A binder for this site on bacterial shikimate kinase faced a surface crowded with arginines and interrupted by small hydrophobic patches. The chemical problem was to meet those long, flexible, positive side chains while also covering the nonpolar surface between them.

Target sequence: MAQKNGKDPGPALNIYLTGFMCAGKTLTGGALAAALGLPFLDSDALLRKKTGTRLAVIIRRDGLGVFRRLEAALVKELAARGGRVIALGGGVYPSRRWKGLLKRTGTTVFLDCPWPELAKRLEAERSGRPLLDGPWEKALPRAKKLYEARRVFYRRADIKIDTAGLNPRQAAEKIKKALSE

Starting 66-residue minibinder: QRRESKKERRARLMVEIIAMLIALYAFYRESANSPDRDNPAGRDYRAEILQEIDELMDDLLDLLEE

Predicted structure:
Amino acid sequence: MAQKNGKDPGPALNIYLTGFMCAGKTLTGGALAAALGLPFLDSDALLRKKTGTRLAVIIRRDGLGVFRRLEAALVKELAARGGRVIALGGGVYPSRRWKGLLKRTGTTVFLDCPWPELAKRLEAERSGRPLLDGPWEKALPRAKKLYEARRVFYRRADIKIDTAGLNPRQAAEKIKKALSE
Amino acid sequence: QRRESKKERRARLMVEIIAMLIALYAFYRESANSPDRDNPAGRDYRAEILQEIDELMDDLLDLLEE
Repeated sequence: MAQKNGKDPGPALNIYLTGFMCAGKTLTGGALAAALGLPFLDSDALLRKKTGTRLAVIIRRDGLGVFRRLEAALVKELAARGGRVIALGGGVYPSRRWKGLLKRTGTTVFLDCPWPELAKRLEAERSGRPLLDGPWEKALPRAKKLYEARRVFYRRADIKIDTAGLNPRQAAEKIKKALSE
Repeated sequence: QRRESKKERRARLMVEIIAMLIALYAFYRESANSPDRDNPAGRDYRAEILQEIDELMDDLLDLLEE
């Protein structure tokens, strides 16, 4: 009978950071978690740690279906516990696959980095990113097209934060303010 | 100056996604036909293209279900 007497207060909501690659999810997420006194998790880093290898190797070796099942299991595991700041991989956002789970288990925040600033970050951070490999005059327009196709879905987030000119701490404070409104 | 309706905006977005899918397929084929296609970087690039195609296909299905 002890567990029946209100020992299930319901999970605290998570705070999910979404956005395109190089949008600052990890750095801003860390700063936000520190400001809120909450744990910080990065889903891509956790997937690499759990599998011991890079995402592209899983897809190449085992197929896209295996990768999708691993990603789904991790995202569901993260969503099962609340009260954390979670930076989501670029493919996890309020779309058909994820919108229900994310909405039920937390607040989604889109780090909306304007294209001119994002393009500079993509160039500076392109090392180790296969999609940005090769001649920049080909890679940059490819990234822009992908960014534009996805931004509409990212903008389905509960909170949208224009990060123009903001460092990670400033972006985190802007998110913290939006969360209390 | 006429505002784009929600239906027109959705249709335009679907066209943009289809155009990106076509472009990603072309990028995949270009990489698969290059002299260095079998190096790890080339294989990783194509794997990430497949991931992007899959995600955009899911987005297209989302729009069709609305």

Every structure described here was modelled, and each effect on binding came from a calculation on the interface rather than an experiment. Each mutant was made from, and compared with, the best design so far, called the parent sequence. Residues belong to the binder unless identified as the target's.

## Mutant 1: positions 13 and 65

Leu13 to Met with Glu65 to Lys gave a far poorer predicted binder. In the parent sequence, Leu13 on the first helix lay against target Val152 and Phe153, while Glu65 on the second formed a salt bridge with target Arg96. Lysine might repel that arginine, but the mutant could not be placed reliably, and neither mutation was tested alone.

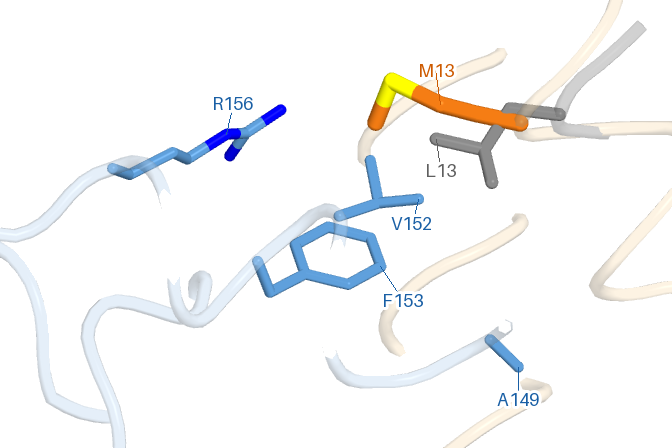
Leu13 to Met near target Val152 and Phe153, with the old side chain gray, the new one orange and target residues blue. In every panel, a dashed line is a polar contact in that particular model; the description keeps to bonds found in a majority of the models.

## Mutant 2: position 62

Asp62 to Glu was disfavored by the calculation. The longer acid kept the hydrogen bond to the backbone of target Arg96 and the salt bridges to target Lys99 and Arg156. However, it left target Phe153, and Glu65 stopped packing against target Arg96. Preserving charge apparently did not preserve fit.

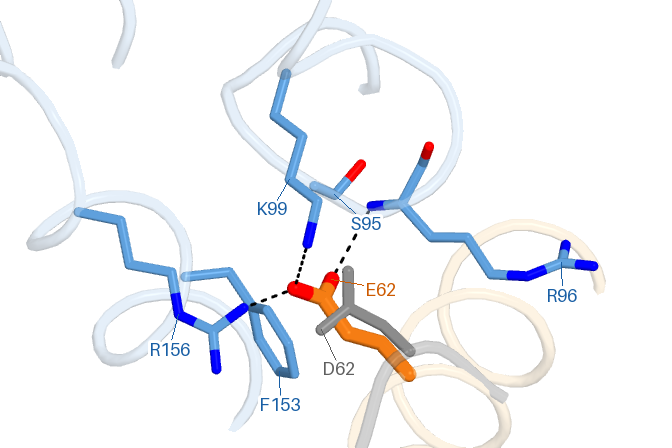
Asp62 to Glu beside target Arg96, Lys99, Phe153 and Arg156.

## Mutant 3: position 40

Pro40 to Asp produced a better predicted binder and became the parent sequence. The proline, early in the second helix, had made no lasting contact, whereas aspartate formed a salt bridge with target Arg60. That pairing probably helped, although the first helix's contacts also rearranged.

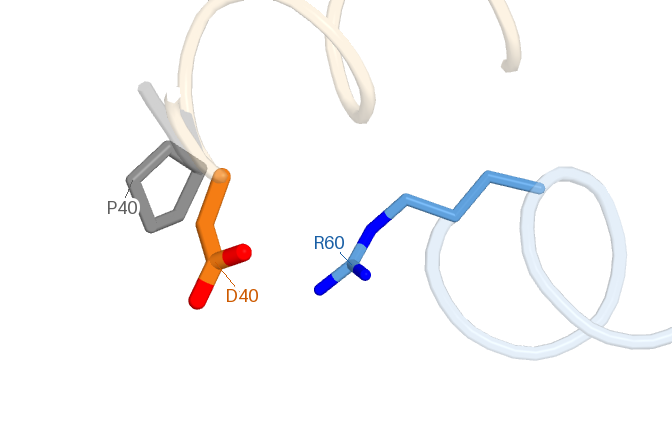
Pro40 to Asp near target Arg60, with the old binder superimposed on the new pose.

## Mutant 4: positions 13, 24 and 63

The calculation strongly disfavored Leu13 to Arg, Leu24 to Arg and Leu63 to Glu together. Leu13 had covered target Ala149 and Val152, Leu24 target Leu131, and Leu63 target Phe153. No dependable pose emerged, plausibly because charged groups are costly to bury against nonpolar surface.

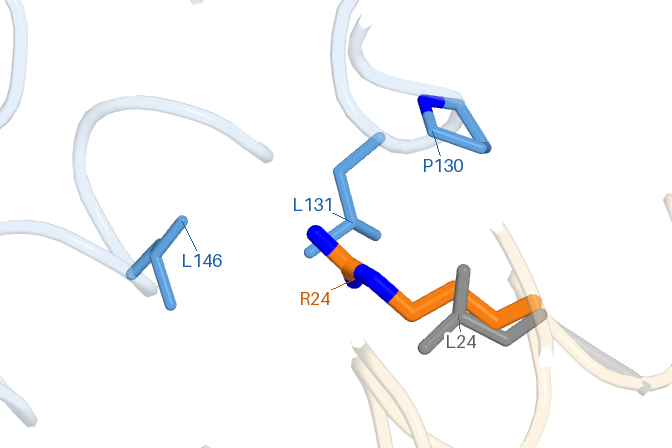
Leu24 to Arg near target Pro130, Leu131 and Leu146, with the mutant superimposed on the earlier pose.

## Mutant 5: positions 16 and 47

With Glu16 to Ser and Ala47 to Gly, the design was a much poorer predicted binder. Serine removed a close approach of like charges with target Glu148. But where Ala47 had nestled against target Ala56, Ile59 and Arg60, glycine only grazed the first two. Lost packing and glycine's tendency to loosen helices may have outweighed any electrostatic relief.

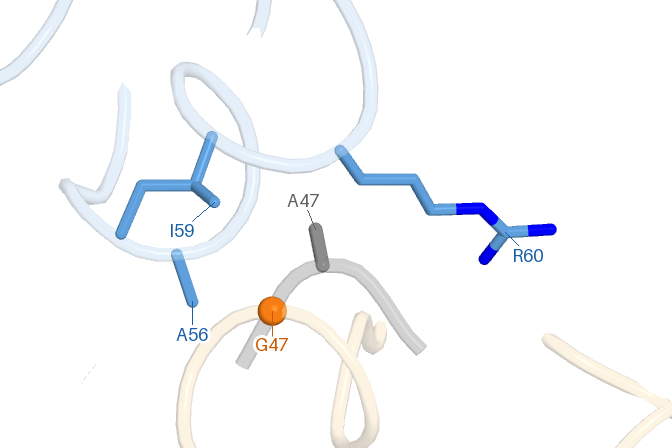
Ala47 to Gly beside target Ala56, Ile59 and Arg60.

## Mutant 6: position 65

Glu65 to Gln was heavily disfavored by the calculation. Glutamate had lain along target Arg96 and paired with its charge. The similarly sized but neutral amide held no lasting contact, and the binder shifted, suggesting that the negative charge helped anchor this end of the helix.

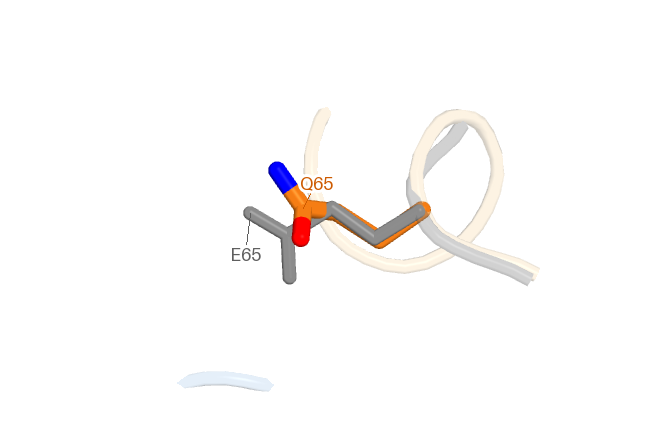
Glu65 to Gln, with the old binder superimposed on the new pose and no target residue near enough to draw.

## Mutant 7: positions 62 and 65

Asp62 to Glu combined with Glu65 to Asp was favored by the calculation, and both were carried forward. Glu62 retained the aspartate's contacts with target Arg96, Phe153 and Arg156 and added target Ser95. Asp65 gave up packing against target Arg96 but kept the salt bridge. Since Glu62 alone had been disfavored in an earlier parent sequence, the lengths of these neighboring acids may have mattered jointly.

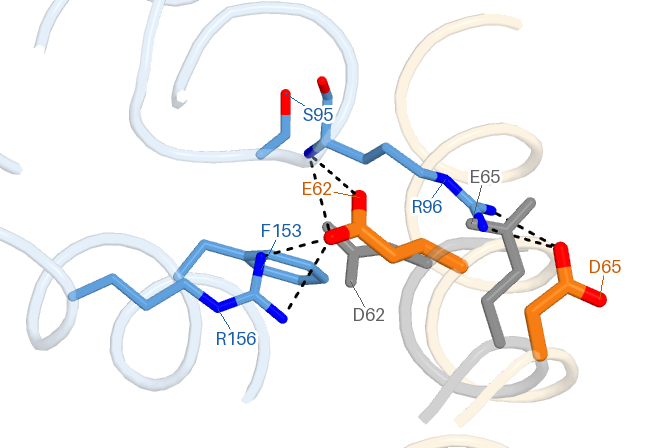
Asp62 to Glu and Glu65 to Asp near target Ser95, Arg96, Phe153 and Arg156.

## Mutant 8: position 13

A far poorer predicted binder resulted from Leu13 to Asn. Leucine had touched both Ala149 and Val152 of the target, while asparagine reached only the valine. A polar amide was probably ill suited to this hydrophobic patch.

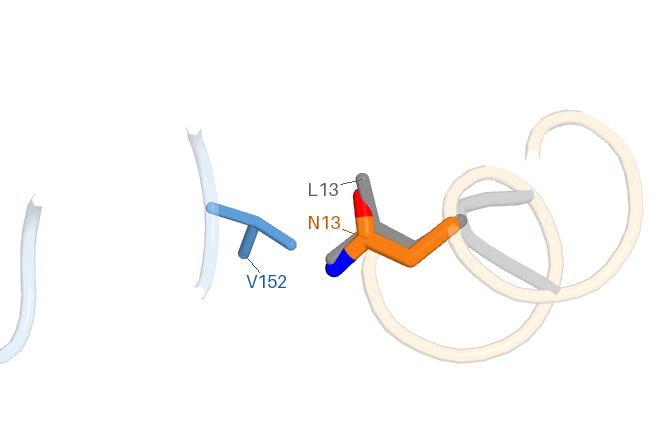
Leu13 to Asn beside target Val152, with the old binder superimposed on the new pose.

## Mutant 9: positions 31 and 55

Ser31 to Tyr with Glu55 to Asn was strongly disfavored by the calculation. Unlike serine, the tyrosine reached target Asp133 and hydrogen-bonded to it. Both residues at position 55 only brushed the target around Gly91, Tyr93 and Arg150, so direct contacts explained little. Removing a negative charge among arginines may nevertheless have been costly.

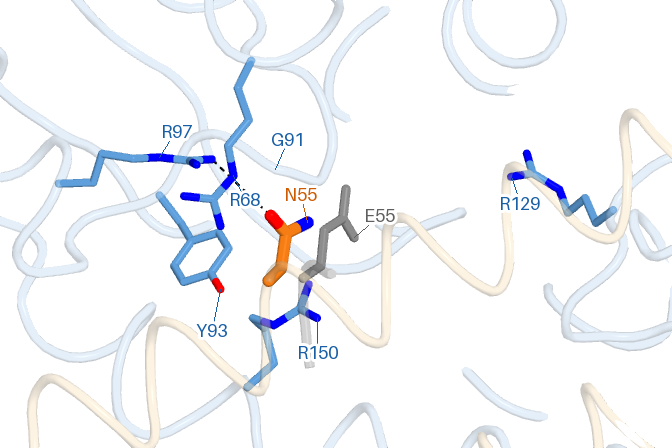
Glu55 to Asn among target Arg68, Gly91, Tyr93 and Arg150.

## Mutant 10: positions 20 and 55

Pairing Met20 to Asn with Glu55 to Asn also made a much poorer predicted binder. Methionine had spanned target Leu131, Lys145 and Leu146, whereas Asn20 met target Lys145 and Ala149. Position 55 again made only glancing contacts. Its recurrence cast suspicion on the lost glutamate without isolating it.

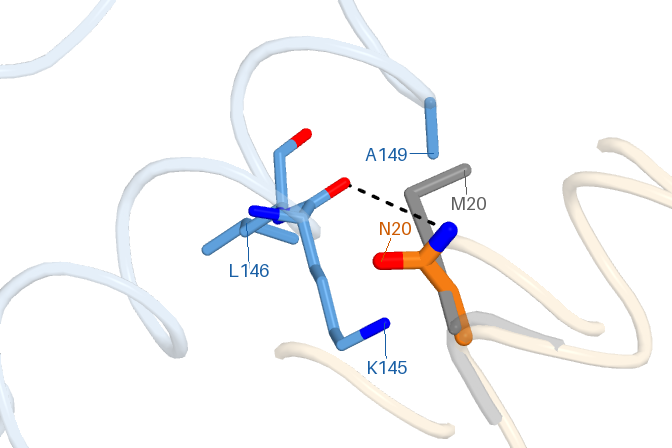
Met20 to Asn near target Lys145, Leu146 and Ala149, with the old binder superimposed on the new pose.

## Mutant 11: position 51

The calculation disfavored Gln51 to Tyr. Midway along the second helix, glutamine had rested on target Ile59 and Phe67. Tyrosine kept both, reached target Leu64 and Gly91, and hydrogen-bonded to target Arg68 and Glu71. These richer contacts did not explain the outcome, though accommodating the ring may have compromised the fit elsewhere.

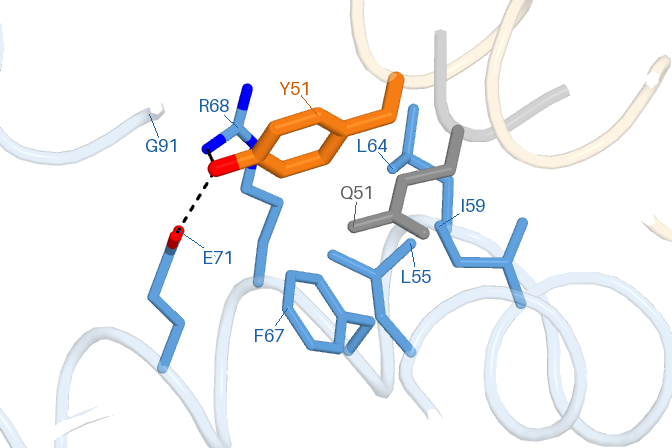
Gln51 to Tyr among target Ile59, Phe67, Arg68 and Glu71.

## Mutant 12: positions 31 and 51

Ser31 to Tyr alongside Gln51 to Tyr yielded a poorer predicted binder. Tyr31 again found target Asp133, and Tyr51 again added hydrogen bonds to target Arg68 and Glu71. The extra tyrosine did not rescue the mutation at position 51, so more contacts were no guarantee of improvement.

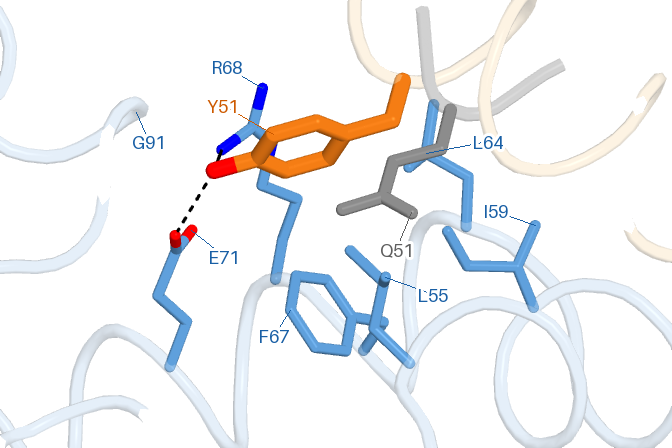
Gln51 to Tyr beside target Leu55, Phe67, Arg68 and Glu71.

## Mutant 13: positions 40 and 62

Asp40 to Glu with Glu62 to Trp was disfavored by a wide margin in the calculation. Glu40 scarcely reached target Arg60, losing the aspartate's salt bridge. Tryptophan spread over the target's Pro94 to Arg96 loop and Phe153, but surrendered the hydrogen bond to the backbone of target Arg96 and the salt bridge to target Arg156. Either loss could have contributed.

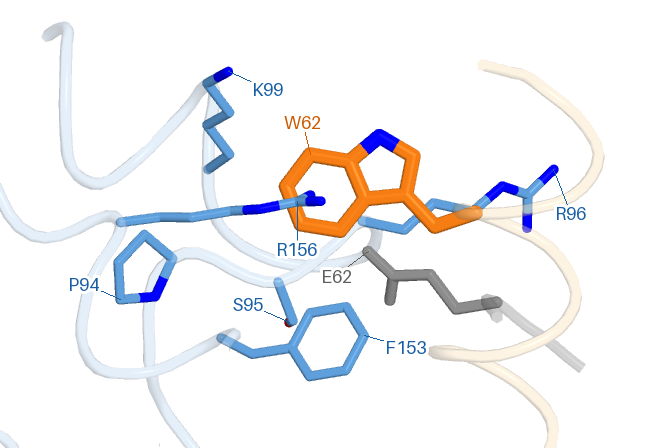
Glu62 to Trp against target Pro94, Arg96, Phe153 and Arg156.

## Mutant 14: positions 23 and 49

Ala23 to Gly plus Ile49 to Tyr left a far poorer predicted binder. Ala23 had lightly touched target Arg142, and Ile49 had leaned on target Pro130. Without a trustworthy mutant pose, a loosened first helix and a crowded aromatic ring remained only possible explanations.

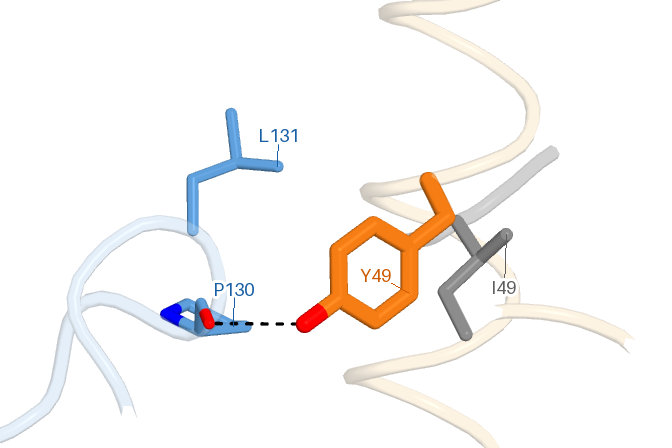
Ile49 to Tyr near target Pro130 and Leu131.

## Mutant 15: positions 48 and 62

Glu48 to Met together with Glu62 to Asp was disfavored by the calculation. Methionine kept the contacts with target Ala56 and Pro130 and added target Leu131, but removed a negative charge. Asp62 retained its polar interactions while losing target Ser95. The mutant also undid half of the earlier acid swap, leaving the cause unresolved.

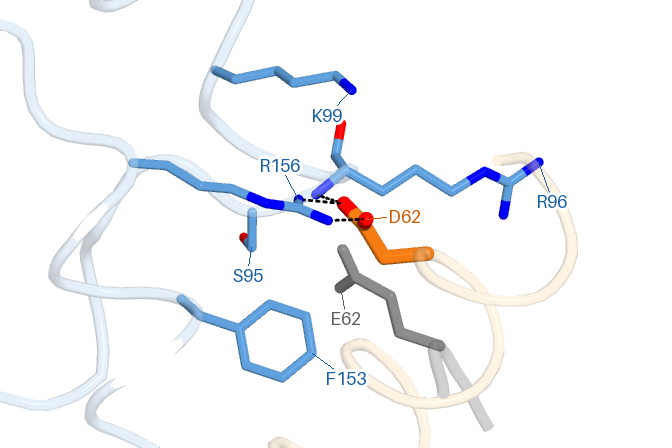
Glu62 to Asp near target Ser95, Arg96, Phe153 and Arg156.

## Mutant 16: positions 20, 27 and 41

Met20 to Asn, Phe27 to Ala and Ala41 to Arg together gave a better predicted binder, and all were kept. Asn20 traded methionine's broad packing for hydrogen bonds to the backbone of target Lys145 and Leu146. Ala27 stayed against target Arg142 but lost target Pro130. Position 41, previously without a lasting contact, now reached that proline, formed a salt bridge with target Asp133 and hydrogen-bonded to the backbone of target Ser127. No single mutation could be credited, but Asn20's different fate beside Asn55 suggested that context mattered.

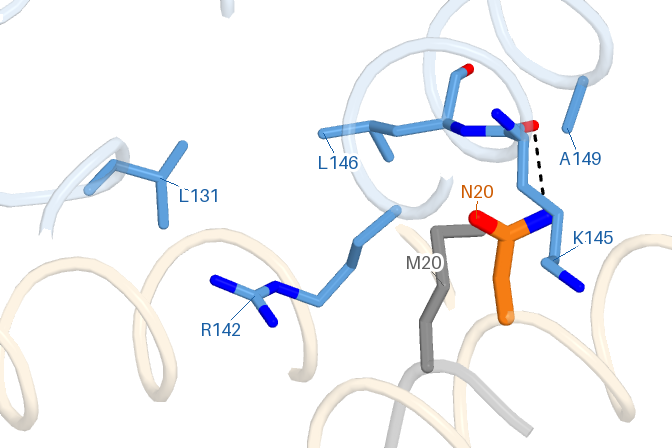
Met20 to Asn near target Leu131, Lys145 and Leu146.

## What the target wants from a binder

The best design overall was mutant 16, a far better predicted binder than the start, with a confidently modelled interface. It carried Asn20, Ala27, Asp40, Arg41, Glu62 and Asp65.

Final sequence: QRRESKKERRARLMVEIIANLIALYAAYRESANSPDRDNDRGRDYRAEILQEIDELMDDLLELLDE

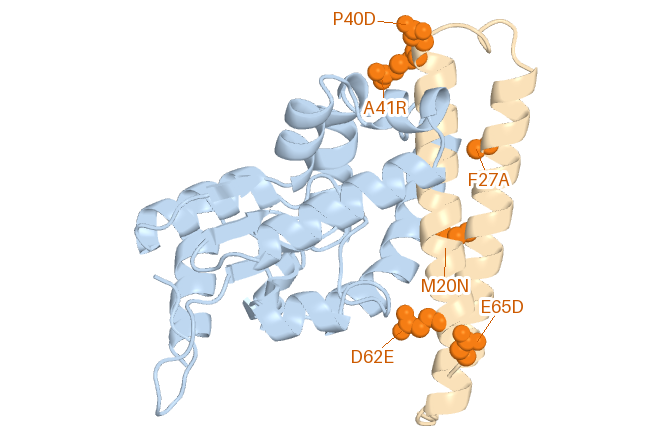
The final complex, with the target pale blue, the binder pale orange and side chains that differ from the start as orange spheres.

The predictions favored an acidic second helix matched to the target's arginines. Asp40 and Asp44 met target Arg60, Glu52 and Glu55 met target Arg150, and Asp54 and Asp58 met target Arg68. At the helix end, Glu62 paired with target Arg156 and Asp65 with target Arg96, where both charge and length appeared important. Positive charge found a place at Arg41, opposite target Asp133, in a favored combination with backbone-bonding Asn20 and small Ala27.

The favored designs also kept Leu13, Ile17 and Leu63 over the target's Val152 and Phe153 patch, Ala47 against target Ala56 and Ile59, and Gln51 against target Phe67. On their own, a polar amide at position 13, a neutral one at 65 and tyrosine at 51 were each predicted to weaken binding. Glycines in the helices, charges on the hydrophobic patches, asparagine at 55 and tryptophan at 62 also looked worth avoiding, though they were disfavored only in combinations.